# Mutating a nanobody against the bacterial UPF0225 protein N792_12805

The starting design was a nanobody that sat against the bacterial UPF0225 protein N792_12805 mainly through CDR2, the second of its three binding loops.

Target sequence: MPQACPCNPSIAYAACCQPLHEGRFAAASAEALMRSRYSAYVLGLRDYLLATWHPDTRPAALDLDDSPDLRWLGLDVKRHADAGDGSAVVEFVARYKVGSTPAVRLHEVSRFARVDGRWYYLDGEFPV

Starting nanobody: QVQLQESGGGLVQPGGSLRLSCAASGFTFGINLMRWYRQAPGEEREFVAFIHLILGTINYADSVKGRFTISRDNGKNTLYLQMNSLKPEDTAVYFCVAIYDDSEESWGQGTQVTVSS

Co-folded model of the target and the binder:
């Protein structure tokens, strides 16, 4: 059975995020980029996360948690708004747990910018 | 609430190095961010560095970039601040701060760092 994509259990990884992670295609939309970045967090793809981060907002370092205690439980995209001027917003909820603790919701409204035909992650805010 | 205990402070000559540790115990569920702050006598607390524990992002105050490094151990119960090329203006009490997902903060007691000849 084909491996499901971390960002959407209804789609095979090979037909969803894998071509983006392998550099075969650029993400066609900010939502596709956001989904691929969620999958990259699940799969520990540090270089992909840094490469898709806008240079102006890229963190000084990225220290991903590679321990087996962190488990990502799923992604729910709430809305996607493309302003048409090379900017876009994606609102999502990701769920995770650490060890035996209850699941935690990561709710983010993420901003994206298109530069030279490619989408980049800028930053996000966490609504209450 | 989490209990935080800083250690590793002390007296060091200019150009020297120190490694601060922050040991976390007690209730750690829901902590998203860990930060280092510092406060010199008569001054307000100053942000030094942070790490997002889930997303892994790390950033620094401009005044310490390239000299200080925040890190954590693989067990994630200890936060570190490696301080290199120390200057007299780095003299302060250094605080470890845990920030929960509801924005509540838990502060350590602080550890004194003194940079002096």
């Amino acid at each position: 059975m084909p491996q499901a994509c971390p960002c959407n259990p209804s789609i095979a990884y090979a037909a969803c995020c894998q071509p983006l992670h392998e550099g075969r295609f650029a993400a066609a939309s900010a939502e596709a980029l956001m989904r691929s970045r969620y999958s990259a967090y699940v799969l520990g793809l540090r270089d992909y996360l840094l490469a898709t981060w806008h240079p102006d907002t890229r963190p000084a370092a990225l220290d991903l948690d590679d321990s087996p205690d962190l488990r990502w439980l799923g992604l729910d995209v709430k809305r996607h708004a493309d302003a048409g001027d090379g900017s876009a917003v994606v609102e999502f909820v990701a769920r995770y747990k650490v060890g035996s603790t209850p699941a935690v919701r990561l709710h983010e409204v993420s901003r994206f910018a298109r530069v030279d035909g490619r989408w980049y992650y800028l930053d996000g805010e966490f609504p209450v | 609430q989490v209990q935080l205990q800083e250690s590793g402070g002390g007296l060091v000559q200019p150009g020297g190095s120190l490694r601060l540790s922050c040991a976390a115990s007690g209730f750690t569920f829901g902590i998203n961010l860990m930060r280092w702050y510092r406060q010199a006598p008569g001054e307000e607390r100053e942000f030094v560095a942070f790490i997002h524990l889930i997303l892994g992002t790390i950033n620094y105050a401009d005044s310490v970039k390239g000299r200080f490094t925040i890190s954590r151990d693989n067990g994630k119960n200890t936060l570190y601040l490696q301080m290199n090329s120390l200057k007299p203006e780095d003299t302060a009490v250094y605080f470890c701060v845990a920030i929960y997902d509801d924005s509540e903060e838990s502060w350590g007691q602080g550890t004194q760092v003194t940079v002096s000849s």

Residues are numbered sequentially along each chain, without an antibody numbering scheme, and belong to the nanobody unless assigned to the target. All structures and effects described here are unverified predictions from a structural model.

In CDR2, Gly56 made a backbone-to-backbone hydrogen bond with target Asp63, as Ile58 did with target Ala60 and Ala61. Ile54, Leu55 and Thr57 lay against a largely hydrophobic surface that included target Tyr41, Trp53, Trp72 and Leu106. In CDR1, Phe29 rested near target Pro102 and Asn32 hydrogen-bonded to target Tyr96. Framework residues Arg72 and Lys76 formed salt bridges with target Asp63 and Asp65, respectively.

## Tyrosine in place of Phe29, valine in place of Thr57

Phe29 lay against target Thr101, Pro102 and Val104, and Thr57 against target Trp53 and Pro59. Following these mutations, the nanobody was predicted to bind more tightly, and it became the best design so far.

Both positions kept their neighbors, and Tyr29 added a hydrogen bond to the backbone of target Ala103. Valine trades threonine's hydroxyl for a methyl, which may better suit tryptophan and proline rings. Either change could explain the gain.

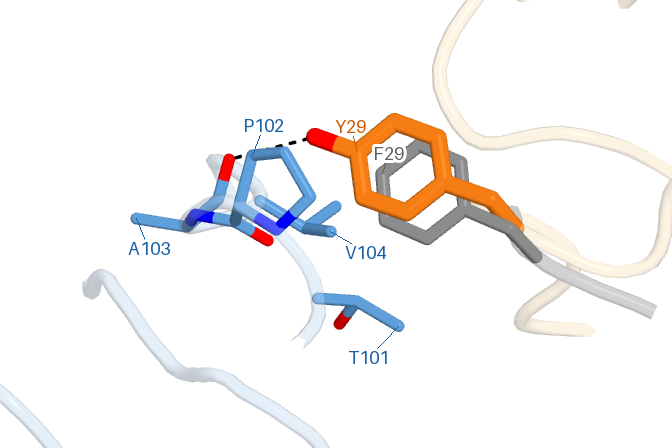
Tyrosine in place of Phe29 beside target Thr101, Pro102, Ala103 and Val104, with the old side chain gray, the new one orange and target residues blue. Here and below, any dashes link polar atoms that lie close in one sampled model; a bond that most other predictions lack is treated as absent in the text.

## Serine in place of Asn32, tyrosine in place of Arg35, isoleucine in place of Leu55, alanine in place of Ser103

Leu55 contacted target Tyr41 and Leu106, its backbone hydrogen-bonding to that tyrosine. Asn32 now only grazed target Tyr96 and Leu106, Ser103 brushed target Val128, and Arg35 had no regular partner. This mutant was flagged as probably far looser in predicted binding than the best design so far, and was dropped.

It could not be placed reliably on the target. Isoleucine branches nearer the backbone than leucine and may have fitted poorly at position 55.

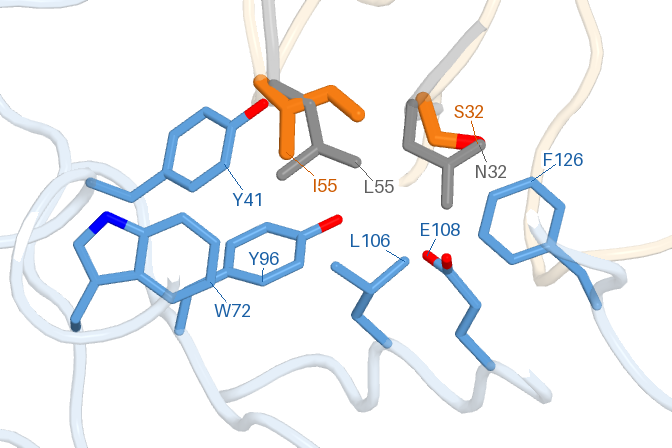
Isoleucine in place of Leu55 and serine in place of Asn32, near target Tyr41, Tyr96 and Leu106.

## Serine in place of Tyr29, arginine in place of Gly30, valine in place of Ile54

Tyr29 engaged target Thr101 through Val104, Gly30 skimmed target Val104, and Ile54 met target Trp72 and Tyr96. With these mutations, the modelled association seemed to deteriorate, so none was kept.

Ser29 exchanged tyrosine's contacts for target Val98, Arg30 scarcely reached target Thr101, and Val54 added target Leu70. Losing the aromatic ring was a plausible cause.

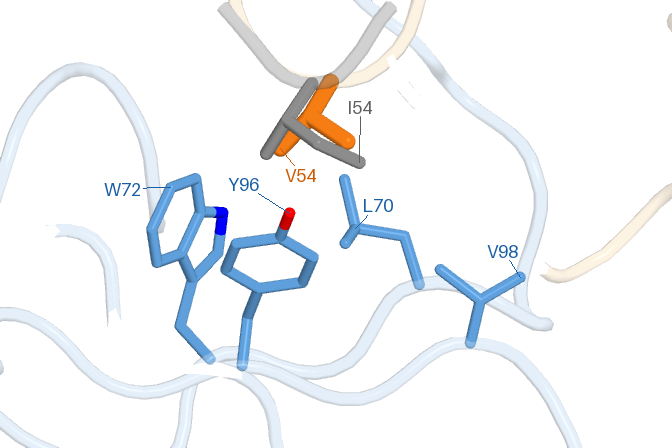
Valine in place of Ile54, among target Leu70, Trp72, Tyr96 and Val98.

## Arginine in place of His52, valine in place of Ile54, threonine in place of Val57

His52 brushed target Leu106 and Phe126, Ile54 met target Trp72 and Tyr96, and Val57 met target Trp53 and Pro59. The computed binding verdict was unfavorable, and the mutant was set aside.

Arg52 rested on target Phe126 and Val54 added target Leu70, but Thr57 left target Trp53 and Leu55 lost its hydrogen bond to target Tyr41. CDR2 may have been less snugly seated.

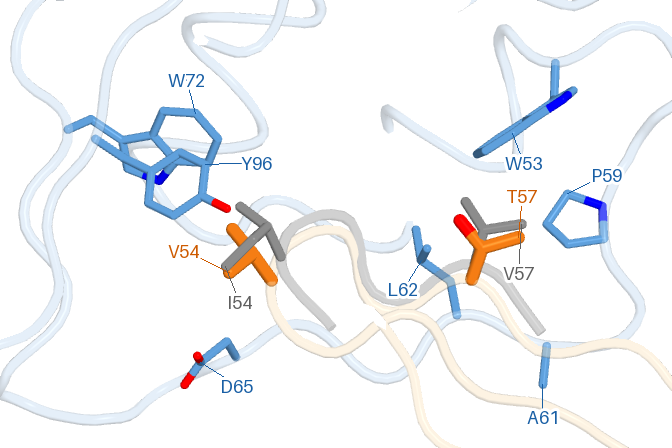
Valine in place of Ile54 and threonine in place of Val57, near target Trp53, Pro59, Trp72 and Tyr96.

## Phenylalanine in place of Leu33, tyrosine in place of Arg35, leucine in place of Ile51

Leu33 and Arg35 made no lasting contact, while Ile51 grazed target Asp63. Taken together, these mutations appeared to disfavor binding in the model and were not retained.

Phe33 reached target Phe126 and Pro127, but Tyr35 and Leu51 found no partner, and Tyr29 lost its hold on target Ala103 and Val104. The new ring may have disturbed the rest of CDR1.

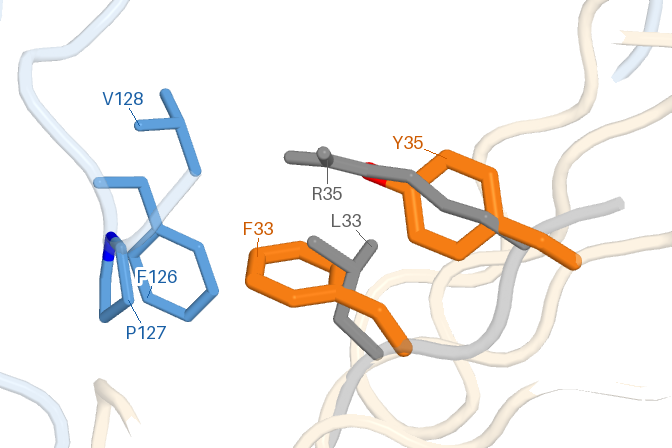
Phenylalanine in place of Leu33 and tyrosine in place of Arg35, with target Phe126, Pro127 and Val128.

## Methionine in place of Tyr29, isoleucine in place of Val57, proline in place of Ile58

Tyr29 engaged target Thr101 through Val104, Val57 touched target Trp53 and Pro59, and Ile58 paired with the backbone of target Ala60 and Ala61. Following these mutations, the nanobody was expected to bind far less tightly, and they were discarded.

The nanobody shifted. Met29 kept only target Thr101, Ile57 met target Trp53 and Tyr121, and Pro58 met target Trp53. Positions 56, 58 and 59 lost their hydrogen bonds to the target backbone. Proline lacks an amide hydrogen, so it probably disrupted this pairing.

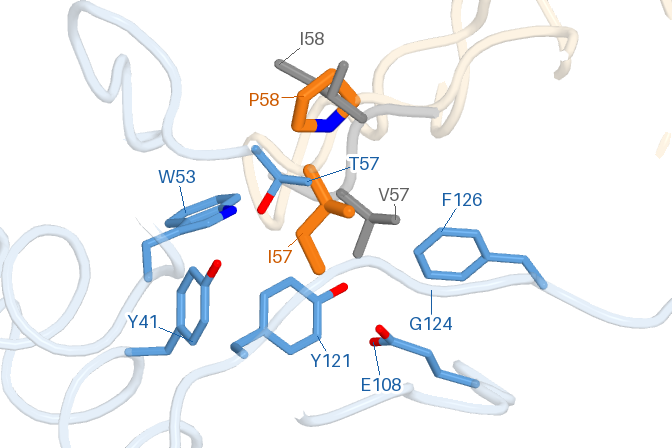
Isoleucine in place of Val57 and proline in place of Ile58, with the designs superimposed near target Trp53 and Tyr121.

## Serine in place of Arg35, glycine in place of Leu53, phenylalanine in place of Val57, arginine in place of Ser103

Arg35 lacked a steady partner, Leu53 skimmed target Asp65, Val57 contacted target Trp53 and Pro59, and Ser103 brushed target Val128. The prediction flagged this mutant as probably much looser than the best design so far, which stood.

Ser35 and Gly53 made no stable contact, Phe57 kept valine's neighbors, and Arg103 settled on target Val128. Leu55 lost its hydrogen bond to target Tyr41, suggesting that the bulky ring or flexible glycine unsettled CDR2.

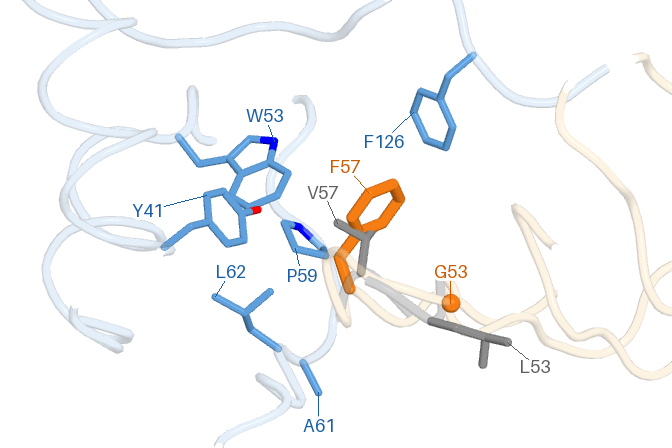
Phenylalanine in place of Val57 and glycine in place of Leu53, near target Tyr41, Trp53 and Pro59.

## Arginine in place of His52, valine in place of Ile54, threonine in place of Val57, aspartate in place of Tyr100

His52 grazed target Leu106 and Phe126, Ile54 met target Trp72 and Tyr96, and Val57 met target Trp53 and Pro59. Tyr100 had no consistent contact. With these mutations, the predicted association seemed to deteriorate sharply, and all were dropped.

Arg52 formed a salt bridge with target Glu108, Val54 added target Leu70 and Thr57 kept valine's partners, but Tyr29 lost target Ala103 and Val104. Only Asp100 distinguished this from the earlier mutant at positions 52, 54 and 57. It apparently cost something here, perhaps indirectly, since it found no partner.

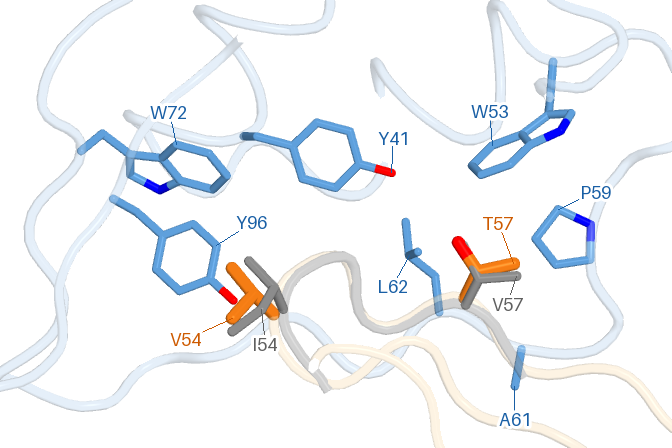
Valine in place of Ile54 and threonine in place of Val57, beside target Trp53, Pro59, Trp72 and Tyr96.

## Glutamate in place of Leu33, asparagine in place of Leu55, histidine in place of Asn59

Leu33 had no regular partner, Leu55 lay against target Tyr41 and Leu106, and Asn59 touched target Pro59 and hydrogen-bonded to the backbone of target Ala60. The predicted binding verdict was strongly unfavorable, and the mutant was discarded.

No dependable placement emerged. Polar asparagine would be costly to bury in leucine's hydrophobic site, although the other mutations may have contributed.

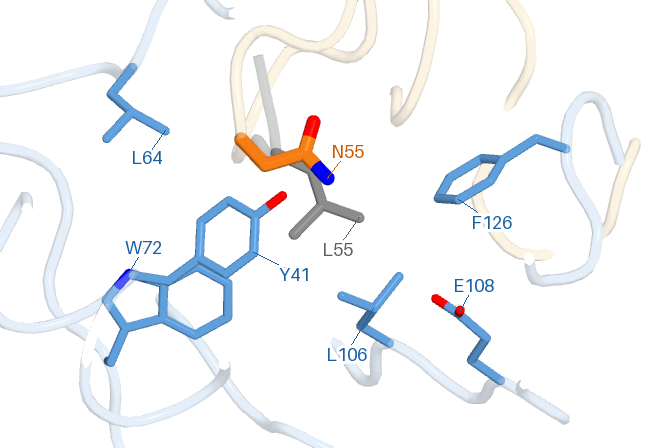
Asparagine in place of Leu55, overlaid on the earlier design near target Tyr41, Trp72 and Leu106.

## Tryptophan in place of Leu55, methionine in place of Ile58 and Asn59, leucine in place of Ile99

Leu55 contacted target Tyr41 and Leu106, Ile58 and Asn59 held target Pro59 through Ala61, and Ile99 had no lasting contact. Taken as a set, these mutations appeared to disfavor modelled binding and were not kept.

Trp55 reached further, adding target Trp72, Phe92, Ala94, Glu108 and Phe126, while Leu99 met target Pro127. However, the nanobody moved, and positions 56, 58 and 59 lost their hydrogen bonds to the target backbone. The extra packing seemingly could not repay that loss.

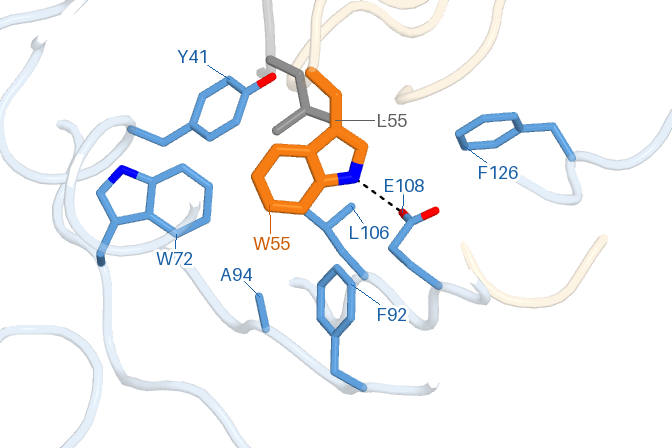
Tryptophan in place of Leu55, among target Tyr41, Trp72, Phe92, Leu106 and Glu108.

## Leucine in place of Asn32, arginine in place of His52 and Ser103, serine in place of Asp101

The old contacts were all slight: Asn32 with target Tyr96 and Leu106, His52 with target Leu106 and Phe126, Asp101 with target Val104 and Arg105, and Ser103 with target Val128. Following these mutations, the nanobody was predicted to bind more tightly and became the best design so far.

Leu32 nestled against target Tyr96, Leu106 and Phe126, Arg52 formed a salt bridge with target Glu108, and both arginines lay on target Phe126. Ser101 remained peripheral. Hydrophobic packing and charge pairing plausibly outweighed the loss of hydrogen bonds from Tyr29 and Leu55 and of Arg72's salt bridge. Each arginine had also appeared in a discarded mutant, so neither guaranteed a gain.

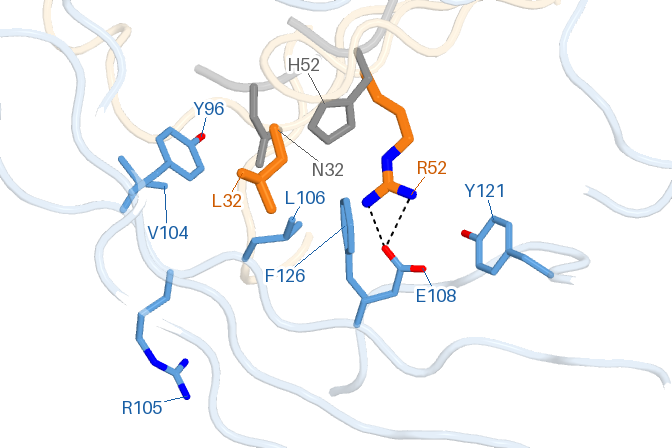
Leucine in place of Asn32 and arginine in place of His52, near target Tyr96, Leu106, Glu108 and Phe126.

## Phenylalanine in place of Leu32, alanine in place of Leu55, asparagine in place of Gly56, isoleucine in place of Val57

Leu32 touched target Tyr96, Leu106 and Phe126, and Leu55 touched target Tyr41, Trp72 and Leu106. Gly56 paired with target Asp63, and Val57 met target Trp53 and Pro59. The model flagged this mutant as probably far looser, so it was dropped.

Its placement was too uncertain to assign contacts. Alanine may have left a cavity, or the larger residues may have crowded the interface.

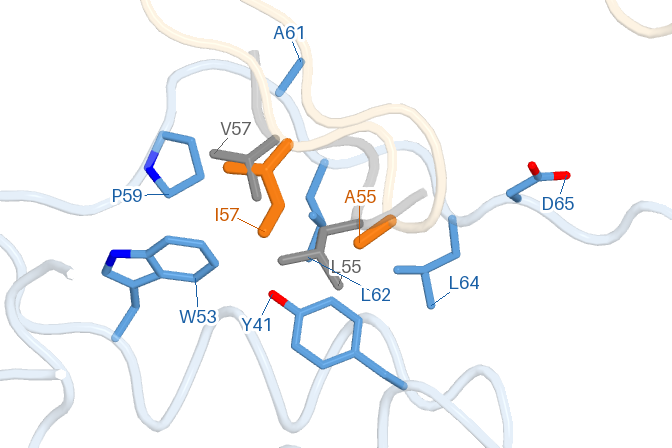
Isoleucine in place of Val57 and alanine in place of Leu55, near target Tyr41, Trp53 and Pro59.

## Phenylalanine in place of Tyr29, methionine in place of Ser101

Tyr29 now rested only on target Thr101, while Ser101 skimmed target Arg105 and Phe126. With these mutations, the computed association seemed to deteriorate greatly, and neither was retained.

Phe29 added target Pro102 and Val104, Met101 also met that valine, and Arg72 lost its hydrogen bond to target Asp63. These contacts did not explain so large a decline.

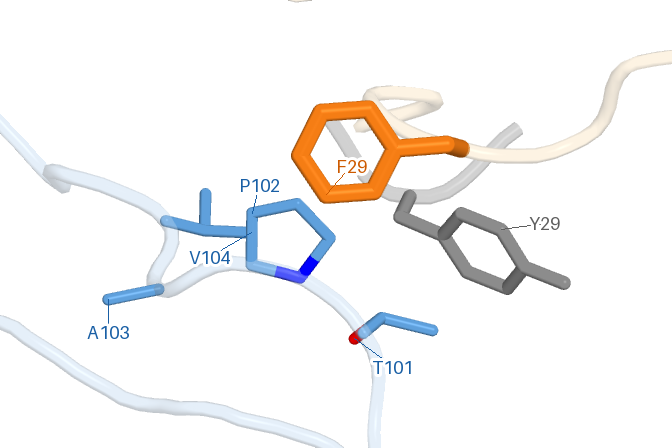
Phenylalanine in place of Tyr29, beside target Thr101, Pro102, Ala103 and Val104.

## Serine in place of Gly30, valine in place of Ile31, aspartate in place of Tyr100

Gly30, Ile31 and Tyr100 lightly touched target Val104, Tyr96 and Phe126, respectively. The predicted binding verdict was favorable, making this the best design so far.

Ser30 and Val31 stayed marginal, and Asp100 had no steady partner. Elsewhere, Ile99 settled on target Phe126 and Arg103 gained packing and a hydrogen bond with target Pro127, although Arg72 lost its bond to target Asp63. CDR3 may have seated better, but Asp100 had seemed harmful earlier, so its role remained uncertain.

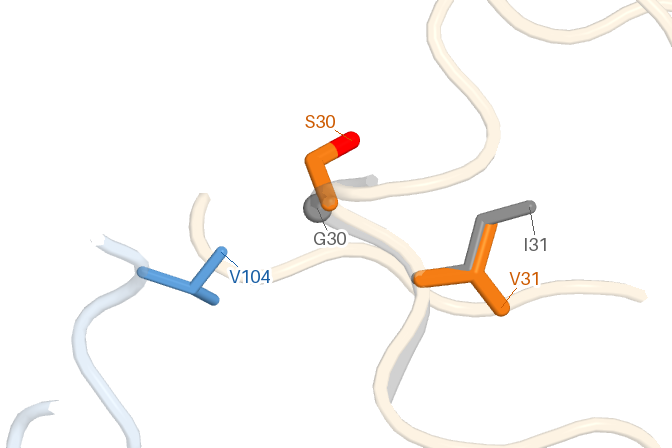
Serine in place of Gly30 and valine in place of Ile31, with target Val104.

## Alanine in place of Gly56, histidine in place of Ser101

Gly56 paired with the backbone of target Asp63, and Ser101 brushed target Val104 and Arg105. Taken together, these mutations appeared to disfavor predicted binding strongly and were discarded.

The model found no trustworthy arrangement. Glycine may permit a backbone shape that alanine resists, though histidine's bulk could also have been responsible.

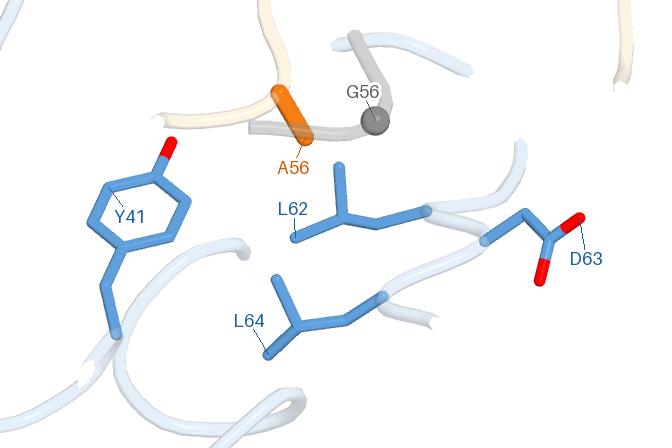
Alanine in place of Gly56, near target Tyr41, Leu62, Asp63 and Leu64.

## Tyrosine in place of Leu33, isoleucine in place of Ser101

Leu33 by now lay on target Phe126, while Ser101 grazed target Val104 and Arg105. Following these mutations, the nanobody was expected to bind much less tightly, and neither was kept.

Tyr33 still met target Phe126, which Ile101 only brushed. Arg72 regained its bonds to target Asp63, but Leu32, Ile99 and Arg103 lost packing against target Tyr96, Phe126 and Pro127, respectively. The larger side chains may have displaced their neighbors.

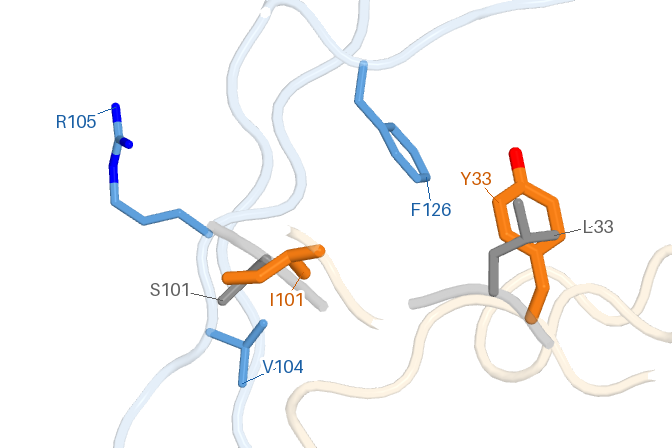
Tyrosine in place of Leu33 and isoleucine in place of Ser101, with target Val104, Arg105 and Phe126.

## Phenylalanine in place of Leu55, threonine in place of Ser101, methionine in place of Arg103

Leu55 contacted target Tyr41, Trp72 and Leu106, and Ser101 skimmed target Val104 and Arg105. Arg103 lay along target Phe126 and Pro127, hydrogen-bonding to their backbone. This mutant was flagged as probably looser in modelled binding, and was set aside.

Phe55 and Thr101 kept the same partners. Met103 still touched target Phe126, but its side chain could not donate arginine's hydrogen bonds, a likely cost. Leu32 also left target Tyr96, and Ile99 left target Phe126.

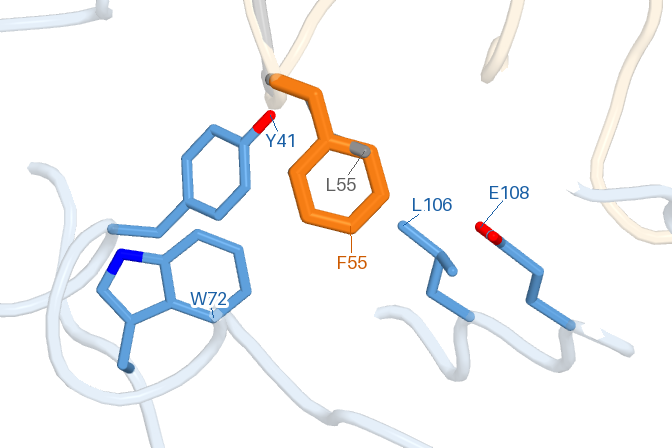
Phenylalanine in place of Leu55, among target Tyr41, Trp72, Leu106 and Glu108.

## The final design and what this target wants

The overall best was the mutant that introduced Ser30, Val31 and Asp100, carrying forward Tyr29, Leu32, Arg52, Val57, Ser101 and Arg103. It was predicted to bind far better than the starting design, with a confidently modelled interface.

Final nanobody: QVQLQESGGGLVQPGGSLRLSCAASGFTYSVLLMRWYRQAPGEEREFVAFIRLILGVINYADSVKGRFTISRDNGKNTLYLQMNSLKPEDTAVYFCVAIDSDREESWGQGTQVTVSS

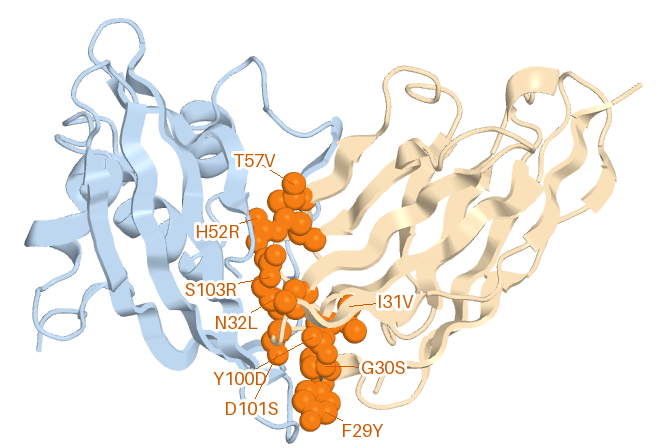
The final complex, with the target pale blue, the nanobody pale orange and side chains that differ from the start as orange spheres.

Because mutations came in groups, preferences at single positions remain inferences. The predictions favor a CDR2 that hydrogen-bonds to the backbone of target Ala60, Ala61 and Asp63 through the nanobody's Gly56, Ile58 and Asn59. They favor moderately sized aliphatic side chains (Leu32, Leu33, Ile54, Leu55 and Val57) against the target's aromatic surface, with Ile99 on target Phe126 and tyrosine at position 29. Positive side chains complete the interface: Arg52 for target Glu108, Lys76 for target Asp65, and Arg103 for the target's C-terminal backbone.

The predictions argue against proline at 58, replacing Leu55 or Gly56, aromatic rings at 32, 33 or 57, and enlarging Ser101. Above all, they favor preserving CDR2's backbone pairing over adding contacts with bigger side chains.